# Tuning a minibinder against a DUF1893 protein

The target was a DUF1893 domain-containing protein from Bacillota.

Target sequence: MVYRQLGKTGLSADGAGLSRLRGRLEREDLTCIVQKGDRILTSRRRGIRPLLEWIAQGEDLRGASAADKIVGKAAALLYVLMGVKEVFAGTLSESGLAVLTRNGVQAEYAVLAPHIVNRAGTGLCPMEETVLAIDDPAAAYVALREKAEKLRHMTTQ

Starting binder: GDDDDEDGKYGSISFTAEEFYEAVLEYLDDPEDREIAKWYAKNGPAGTRVRQKGADPDDEEALKEFLRGMIRVARELKKAAEAQ

Computed backbone of the complex, before any changes:
Amino acid sequence: MVYRQLGKTGLSADGAGLSRLRGRLEREDLTCIVQKGDRILTSRRRGIRPLLEWIAQGEDLRGASAADKIVGKAAALLYVLMGVKEVFAGTLSESGLAVLTRNGVQAEYAVLAPHIVNRAGTGLCPMEETVLAIDDPAAAYVALREKAEKLRHMTTQ
Amino acid sequence: GDDDDEDGKYGSISFTAEEFYEAVLEYLDDPEDREIAKWYAKNGPAGTRVRQKGADPDDEEALKEFLRGMIRVARELKKAAEAQ
């Protein structure tokens, strides 16, 4: 049964590294965790702001592994820009999977969803809307930073 | 936690693009699905693997659901490639 070849794939040894990060994600109630060697970055914040900040700080995450509760197209483009080699997502959108796959990032998920919706369930979240027509990771980063900054100014006085 | 290892019960479903095409030929009958899978095997990223955790590879309906999800993703990839 060719489709059952566990451990021979392109992923870390049988997905063991991603399983460890997934375990930490759940046990520590994190929204995301990224690991390269001994460097581990974590966050409990919802959304993609932690990813934007790590990119802006110049973190060298090429070849890292990531686990995240929810990955849509926006997060997927940022993970590609970071150069991660593999991602586990609790929920992965179809567009997010398309981004990871097109860019050679190994993808694991528990649930594949048609899209990532806003909190009310009525439409796409603002960051997903921002990248609907953007496929270049660097362009997505710029657009998402601008969107995040606009949202900050709208909520502060 | 240590009480929450549901993926270990069922293993996972995992395919490269070529393995995916072979599975589509075996388990799905729709000619359109087969054409999309063929396109993806030819034009998709060689060696990149997709894995669904907690899905039983011996459950034919779970396997078909995985394949249908991958078909939708492959259609999106093809549409994006054609819009260039």

All structures and binding changes described here were predicted computationally, not observed in experiments.

## The binder's second strand and nearby helix

Once S14N, Y27H and R49K were introduced in the first trial, the predicted interaction weakened sharply. Binder Arg49, in the second strand, had hydrogen bonded through its backbone to target Gln106 and Ala107, while the other mutated positions had no steady contact. The variant could not be placed reliably on the target. Lysine can make the same backbone bonds, so the contacts did not explain the loss.

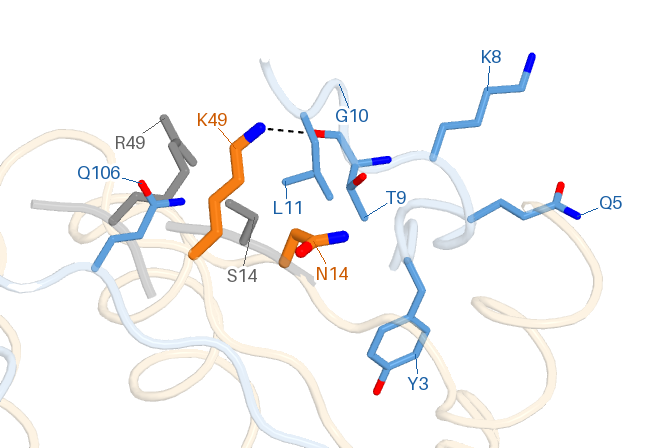
R49K and S14N, with old side chains in gray, new ones in orange, and target residues including Tyr3, Gln5 and Gln106 in blue. These views use one predicted model apiece and draw its polar contacts as dashes; the text goes by what most predictions agree on, which may be fewer bonds.

With F15L and K53R, the binder was predicted to outperform the running best, still the starting design. Binder position 15 made no steady contact before or after. Arg53 kept the lysine's backbone bond to target Tyr109 and added a salt bridge to Glu108, despite approaching the target's positive Arg22. Arginine's broad charged tip may have reached the acid better, although the binder also shifted. Both mutations were kept.

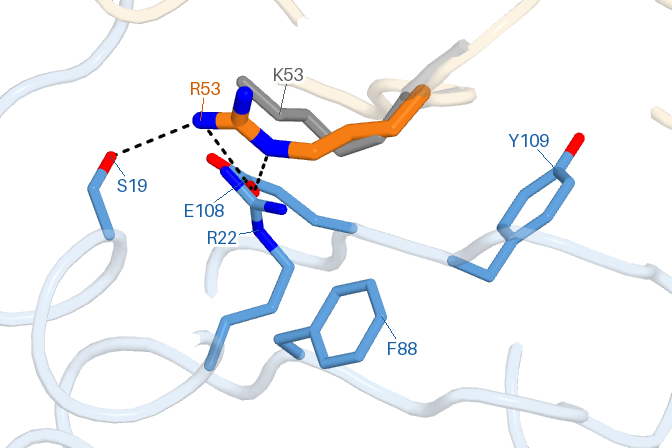
K53R beside target Arg22, Phe88, Glu108 and Tyr109.

For predicted binding, R53V with L77Y was detrimental. Binder Val53 preserved the backbone bond but could not form the salt bridge to target Glu108. In the binder's fourth helix, Tyr77 still met target Arg102 but lost the leucine's contact with Ala98. Either loss could have mattered.

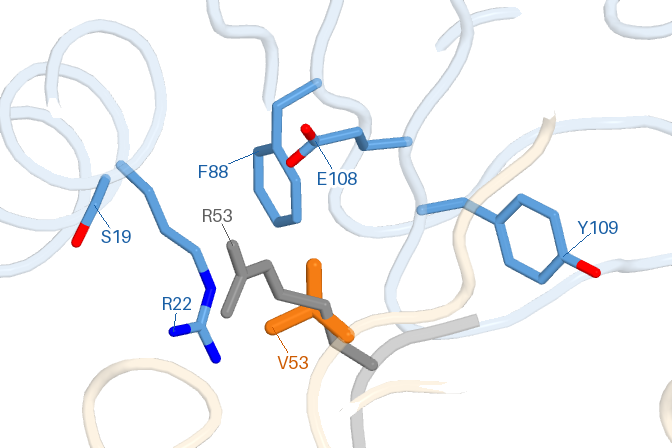
R53V beside target Arg22, Phe88, Glu108 and Tyr109.

After G8D and E76A went in, the modelled interaction stayed about the same, and neither was kept. Binder position 8 remained out of steady contact. Ala76 gave up the glutamate's hydrogen bond to target Ser95 and its contact with Ala98, suggesting that these contributed little, though a new contact between binder Tyr27 and target Met1 may have compensated.

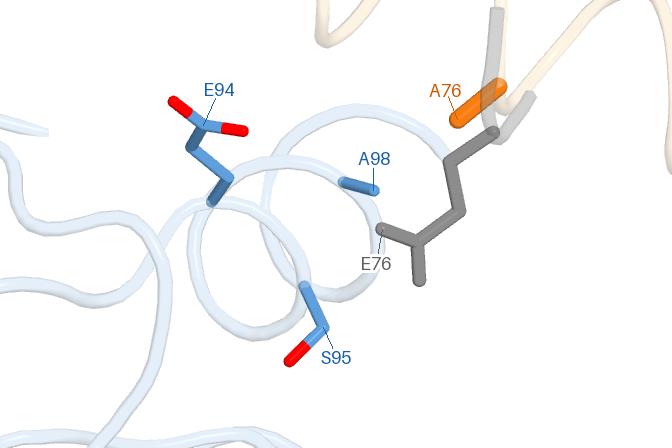
E76A near target Glu94, Ser95 and Ala98.

A binder carrying R51D and R72H was predicted to fall far below the running best. Its Arg51 and Arg72 had formed salt bridges with target Glu108 and Glu94, respectively, and the variant had no dependable binding position. Aspartate would put a negative charge beside an acid, and histidine is mostly uncharged, so poorer charge matching was a likely cause.

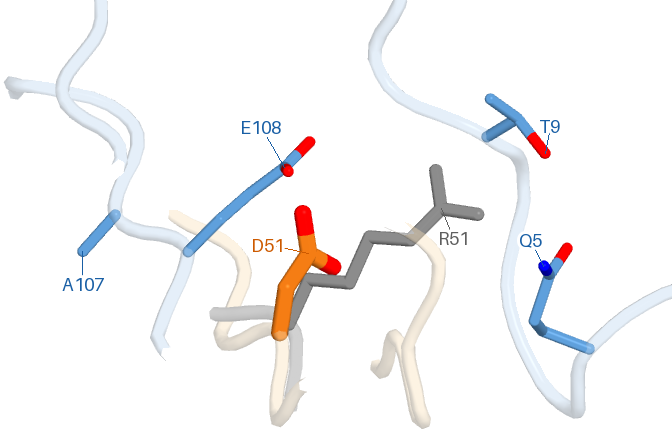
R51D overlaid on the earlier complex, near target Ala107 and Glu108.

## The loop beside target Thr101

In the next trial, G8D, T48V and D59N were beneficial for predicted binding, and all were carried forward. In the binder's loop, Thr48 had rested against target Gln106, whereas Val48 lay against Thr101 and Gly104. Swapping a hydroxyl for a methyl plausibly suited close packing there. Binder Asp8 and Asn59 made no steady contacts, but the binder moved and brought Leu15 and Ala23 against target Tyr3, so the gain could have had several sources.

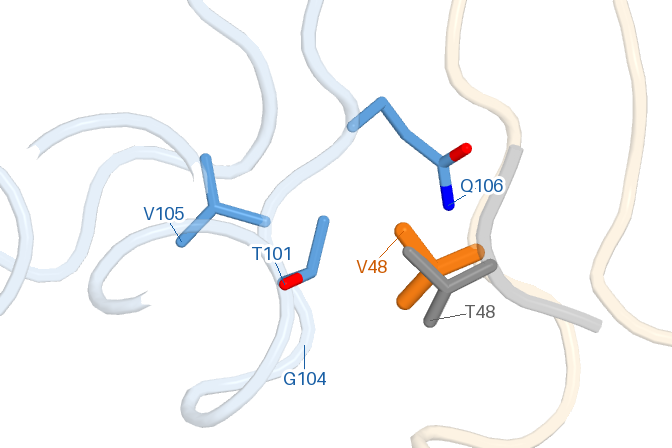
T48V beside target Thr101, Gly104 and Gln106.

Once G44M and L63I were added, the computed interaction strengthened, making this the running best. Binder Met44 reached target Thr101, where glycine had offered no side chain, while position 63 still had no steady partner. As the binder resettled, its Val50 gained contact with target Tyr109 and the contacts with target Tyr3 disappeared. The new nonpolar packing may have helped, but neither mutation was tested alone.

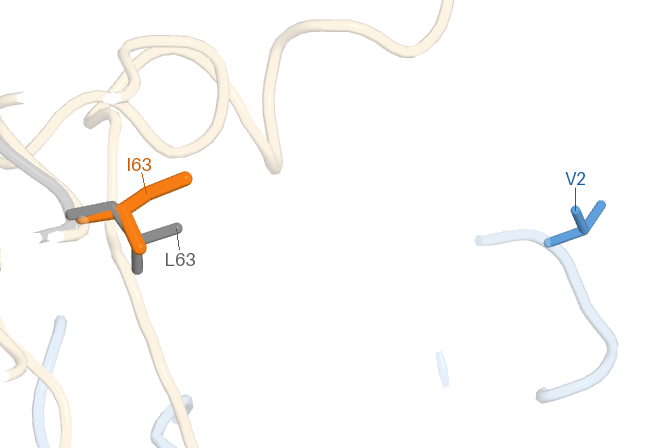
L63I shown with target Val2.

## The paired strands

With R51I and Q52N, the binder underperformed the running best in the predictions. Binder Ile51 kept the backbone bonds to target Ala107 and Tyr109, and Asn52 touched Tyr109 as glutamine had. However, the salt bridge from position 51 to target Glu108 vanished, as did several neighbouring contacts, including binder Val50 against target Tyr109. Backbone pairing apparently needed side-chain support.

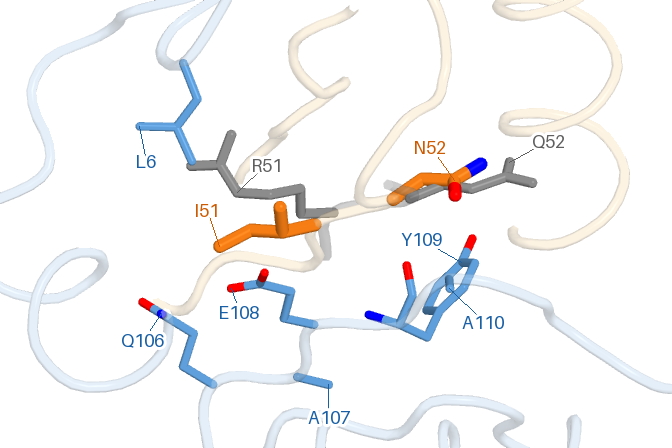
R51I and Q52N along target Gln106, Ala107, Glu108 and Tyr109.

For modelled binding, the combination of R51V, R53D and V73R was severely detrimental, and no convincing complex emerged. It removed both binder arginines paired with target Glu108 and put an acid in place of one. It also introduced a long, charged side chain where binder Val73 had nestled against target Glu94, Leu97 and Ala98. Both repulsion and crowding were plausible.

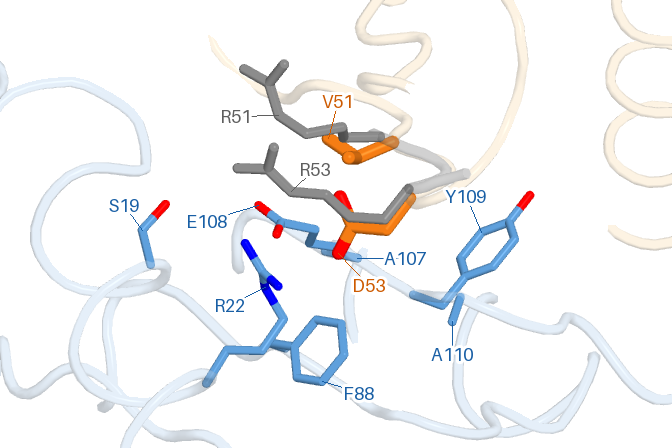
R51V and R53D overlaid on the earlier complex, near target Arg22, Phe88 and Glu108.

When M44A, V50I and R51K were introduced, the predicted interaction weakened greatly. Binder Ala44 no longer reached target Thr101, and Ile50 held on to target Leu97 but lost Tyr109. Binder Lys51 retained the arginine's backbone bonds and salt bridge, and new contacts formed elsewhere. These modest differences did not fully explain so large a drop.

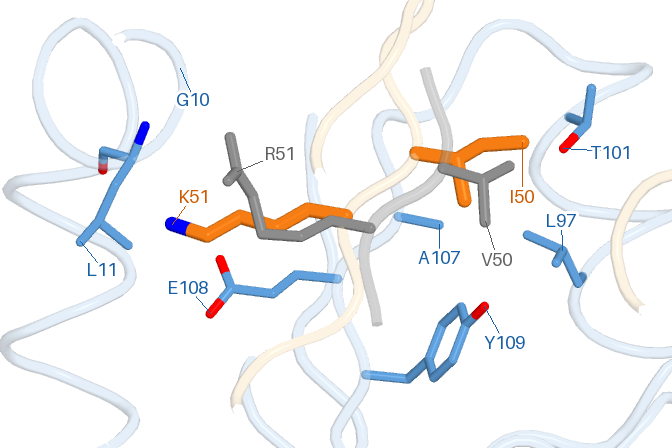
R51K and V50I beside target Leu97, Glu108 and Tyr109.

## The binder's fourth helix and its surroundings

The variant with P45Q, E76H and L77G was predicted to do far worse than the running best. Binder Pro45 had lain against target Arg102 and Gly104, Glu76 against Ser95, and Leu77 against Ala98 and Arg102. Afterwards, the binder's placement was uncertain. Glycine removes leucine's packing surface and tends to destabilize helices, while losing proline may have loosened the loop.

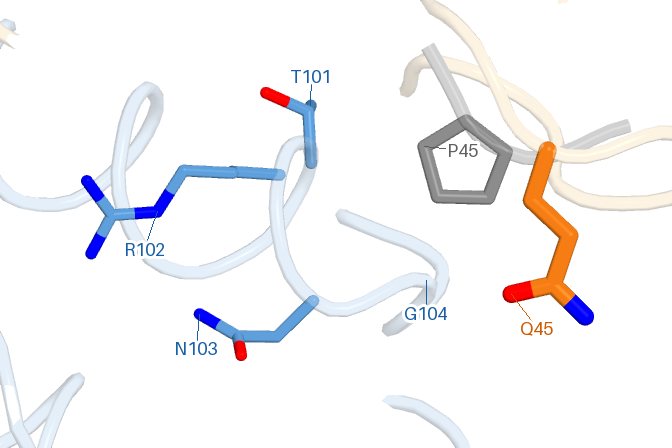
P45Q overlaid on the earlier complex, near target Thr101, Arg102 and Gly104.

For predicted binding, V24A with E76R was roughly neutral, and the running best stood. Binder position 24 had no steady contact either way, and Arg76 met target Ser95 as glutamate had, suggesting that charge mattered little there. Binder Met44 also slipped off target Thr101, a reason not to consider that contact essential.

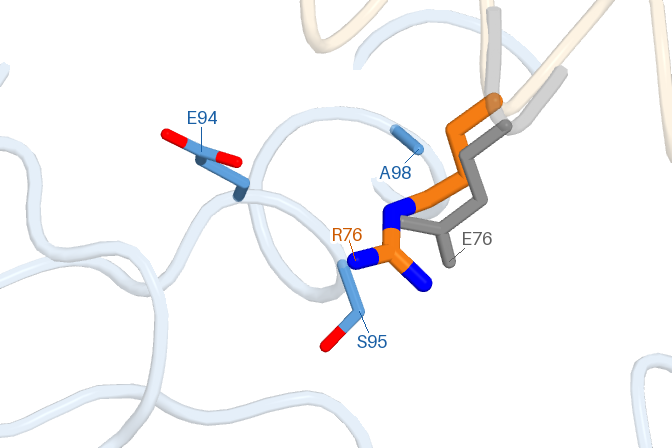
E76R near target Glu94, Ser95 and Ala98.

Once G47H and G69T were in place, the modelled interaction weakened. Binder His47 only grazed target Gln106, like the glycine before it, while Thr69 made fuller contact with target Leu112. Yet binder Val50 and Phe66 both lost target Tyr109, and binder Arg72 fitted less closely against target Glu94. Extra bulk on the helix may have disturbed more useful packing nearby.

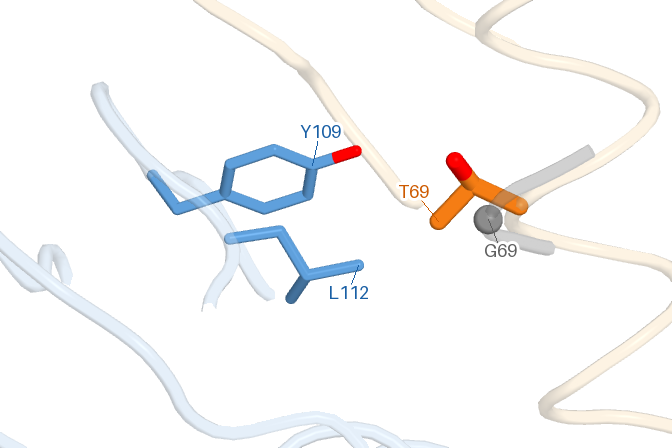
G69T beside target Tyr109 and Leu112.

With R53Y, F66I and V73S, the binder fell far behind the running best in predicted binding and could not be positioned with confidence. Tyrosine could not replace binder Arg53's salt bridge to target Glu108, and isoleucine lacked the ring that binder Phe66 had set against target Tyr109. Small, polar serine probably also suited target Leu97 and Ala98 less well than valine.

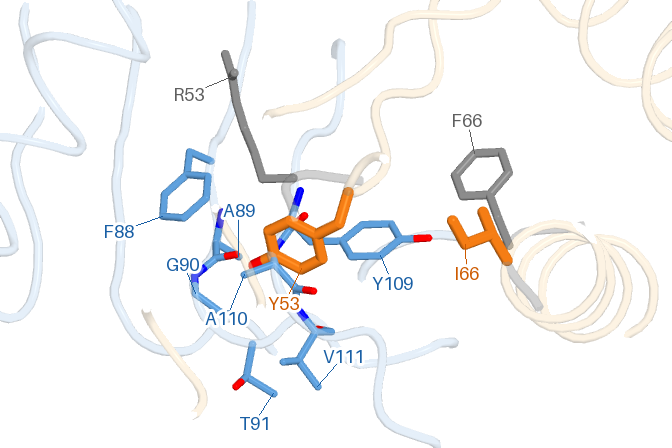
R53Y and F66I overlaid on the earlier complex, near target Phe88 and Tyr109.

The pairing of Y40L and R51S was highly detrimental to computed binding, leaving no trustworthy arrangement to inspect. Tyr40, in the binder's third helix, had only brushed target Thr101, whereas binder Arg51 had paired with target Glu108. The lost charge was the more obvious suspect, although tyrosine might have supported the binder's own fold.

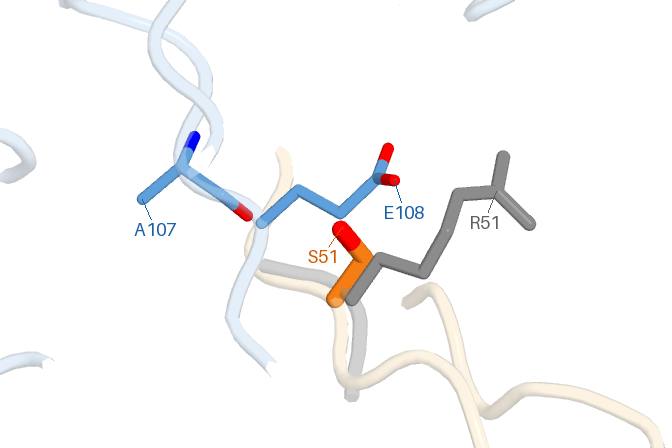
R51S overlaid on the earlier complex, beside target Ala107 and Glu108.

After R72M and V73Y were introduced, the predicted interaction became much weaker and its geometry unclear. Neutral methionine could not maintain binder Arg72's salt bridge with target Glu94. Tyrosine may also have been too large for the space binder Val73 had occupied beside target Leu97.

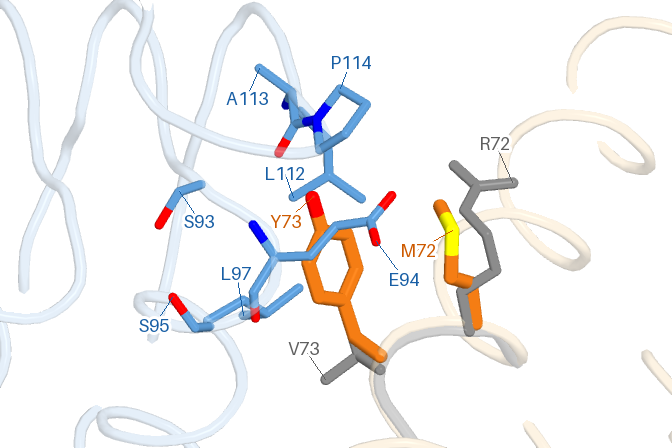
V73Y and R72M overlaid on the earlier complex, near target Glu94, Leu97 and Leu112.

A binder with P45K, E76L and L77E was predicted to underperform the running best. Its Lys45 added contact with target Asn103, and Glu77 formed a salt bridge with target Arg102 while still touching Ala98. Binder Leu76 left target Ser95 and barely reached Glu94, and binder Val50 lost target Tyr109. The new charge pair apparently could not offset the altered packing or a more flexible loop.

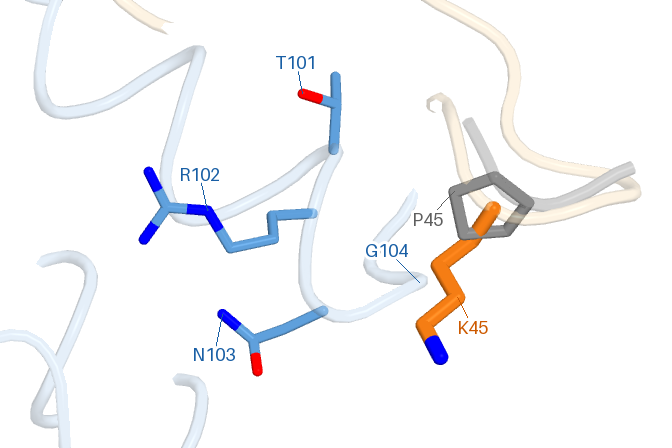
P45K beside target Arg102, Asn103 and Gly104.

For predicted binding, G47Y with L77F was strongly detrimental, and no reliable bound structure resulted. Binder Gly47 had only skimmed target Gln106, while Leu77 had fitted against target Ala98 and Arg102. Aromatic rings may have crowded either site, or the loop may have needed glycine's backbone freedom.

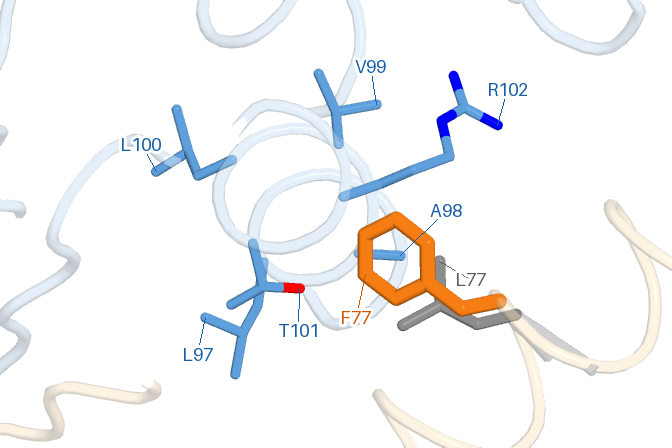
L77F overlaid on the earlier complex, near target Ala98, Thr101 and Arg102.

## The whole interface

The best design overall came from the seventh trial and carried G8D, F15L, G44M, T48V, K53R, D59N and L63I. It was predicted to bind far better than the starting design, with a confidently modelled interface.

Final binder: GDDDDEDDKYGSISLTAEEFYEAVLEYLDDPEDREIAKWYAKNMPAGVRVRQRGADPDNEEAIKEFLRGMIRVARELKKAAEAQ

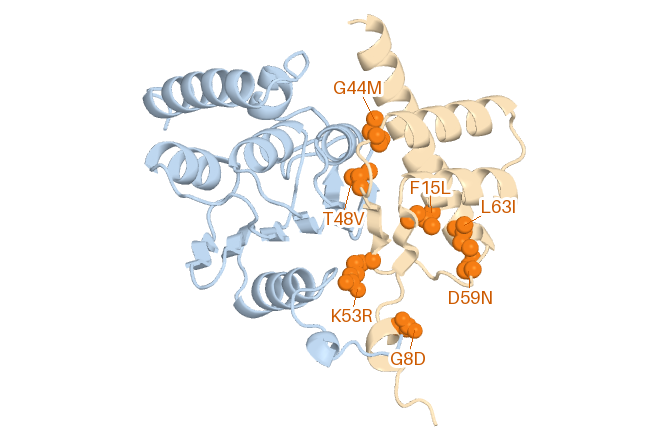
The final complex, with the target in pale blue, the binder in pale orange, and side chains that differ from the start as orange spheres.

The predictions favored a binder strand, Arg49 through Arg53, whose backbone paired with target Ala107 and Tyr109. They also favored arginines facing the target's acids: binder Arg51 and Arg53 at Glu108, and Arg72 at Glu94. Every variant that replaced one of these arginines fared worse, although each carried other mutations too.

Around that strand, the preferred packing was largely nonpolar. Binder Val50 and Phe66 met target Tyr109, compact Val73 met Leu97 and Ala98, and Leu77 met Ala98 and Arg102. The binder's Met44, Pro45 and Val48 covered the target surface around Thr101 and Gly104, while binder position 76 appeared tolerant, accepting alanine or arginine with little net change.

The predictions argued against neutral or acidic replacements opposite target Glu108, bulky or polar residues at binder position 73, and aromatic rings or glycine at position 77. They also disfavored designs that gained contacts elsewhere while giving up packing against target Tyr109.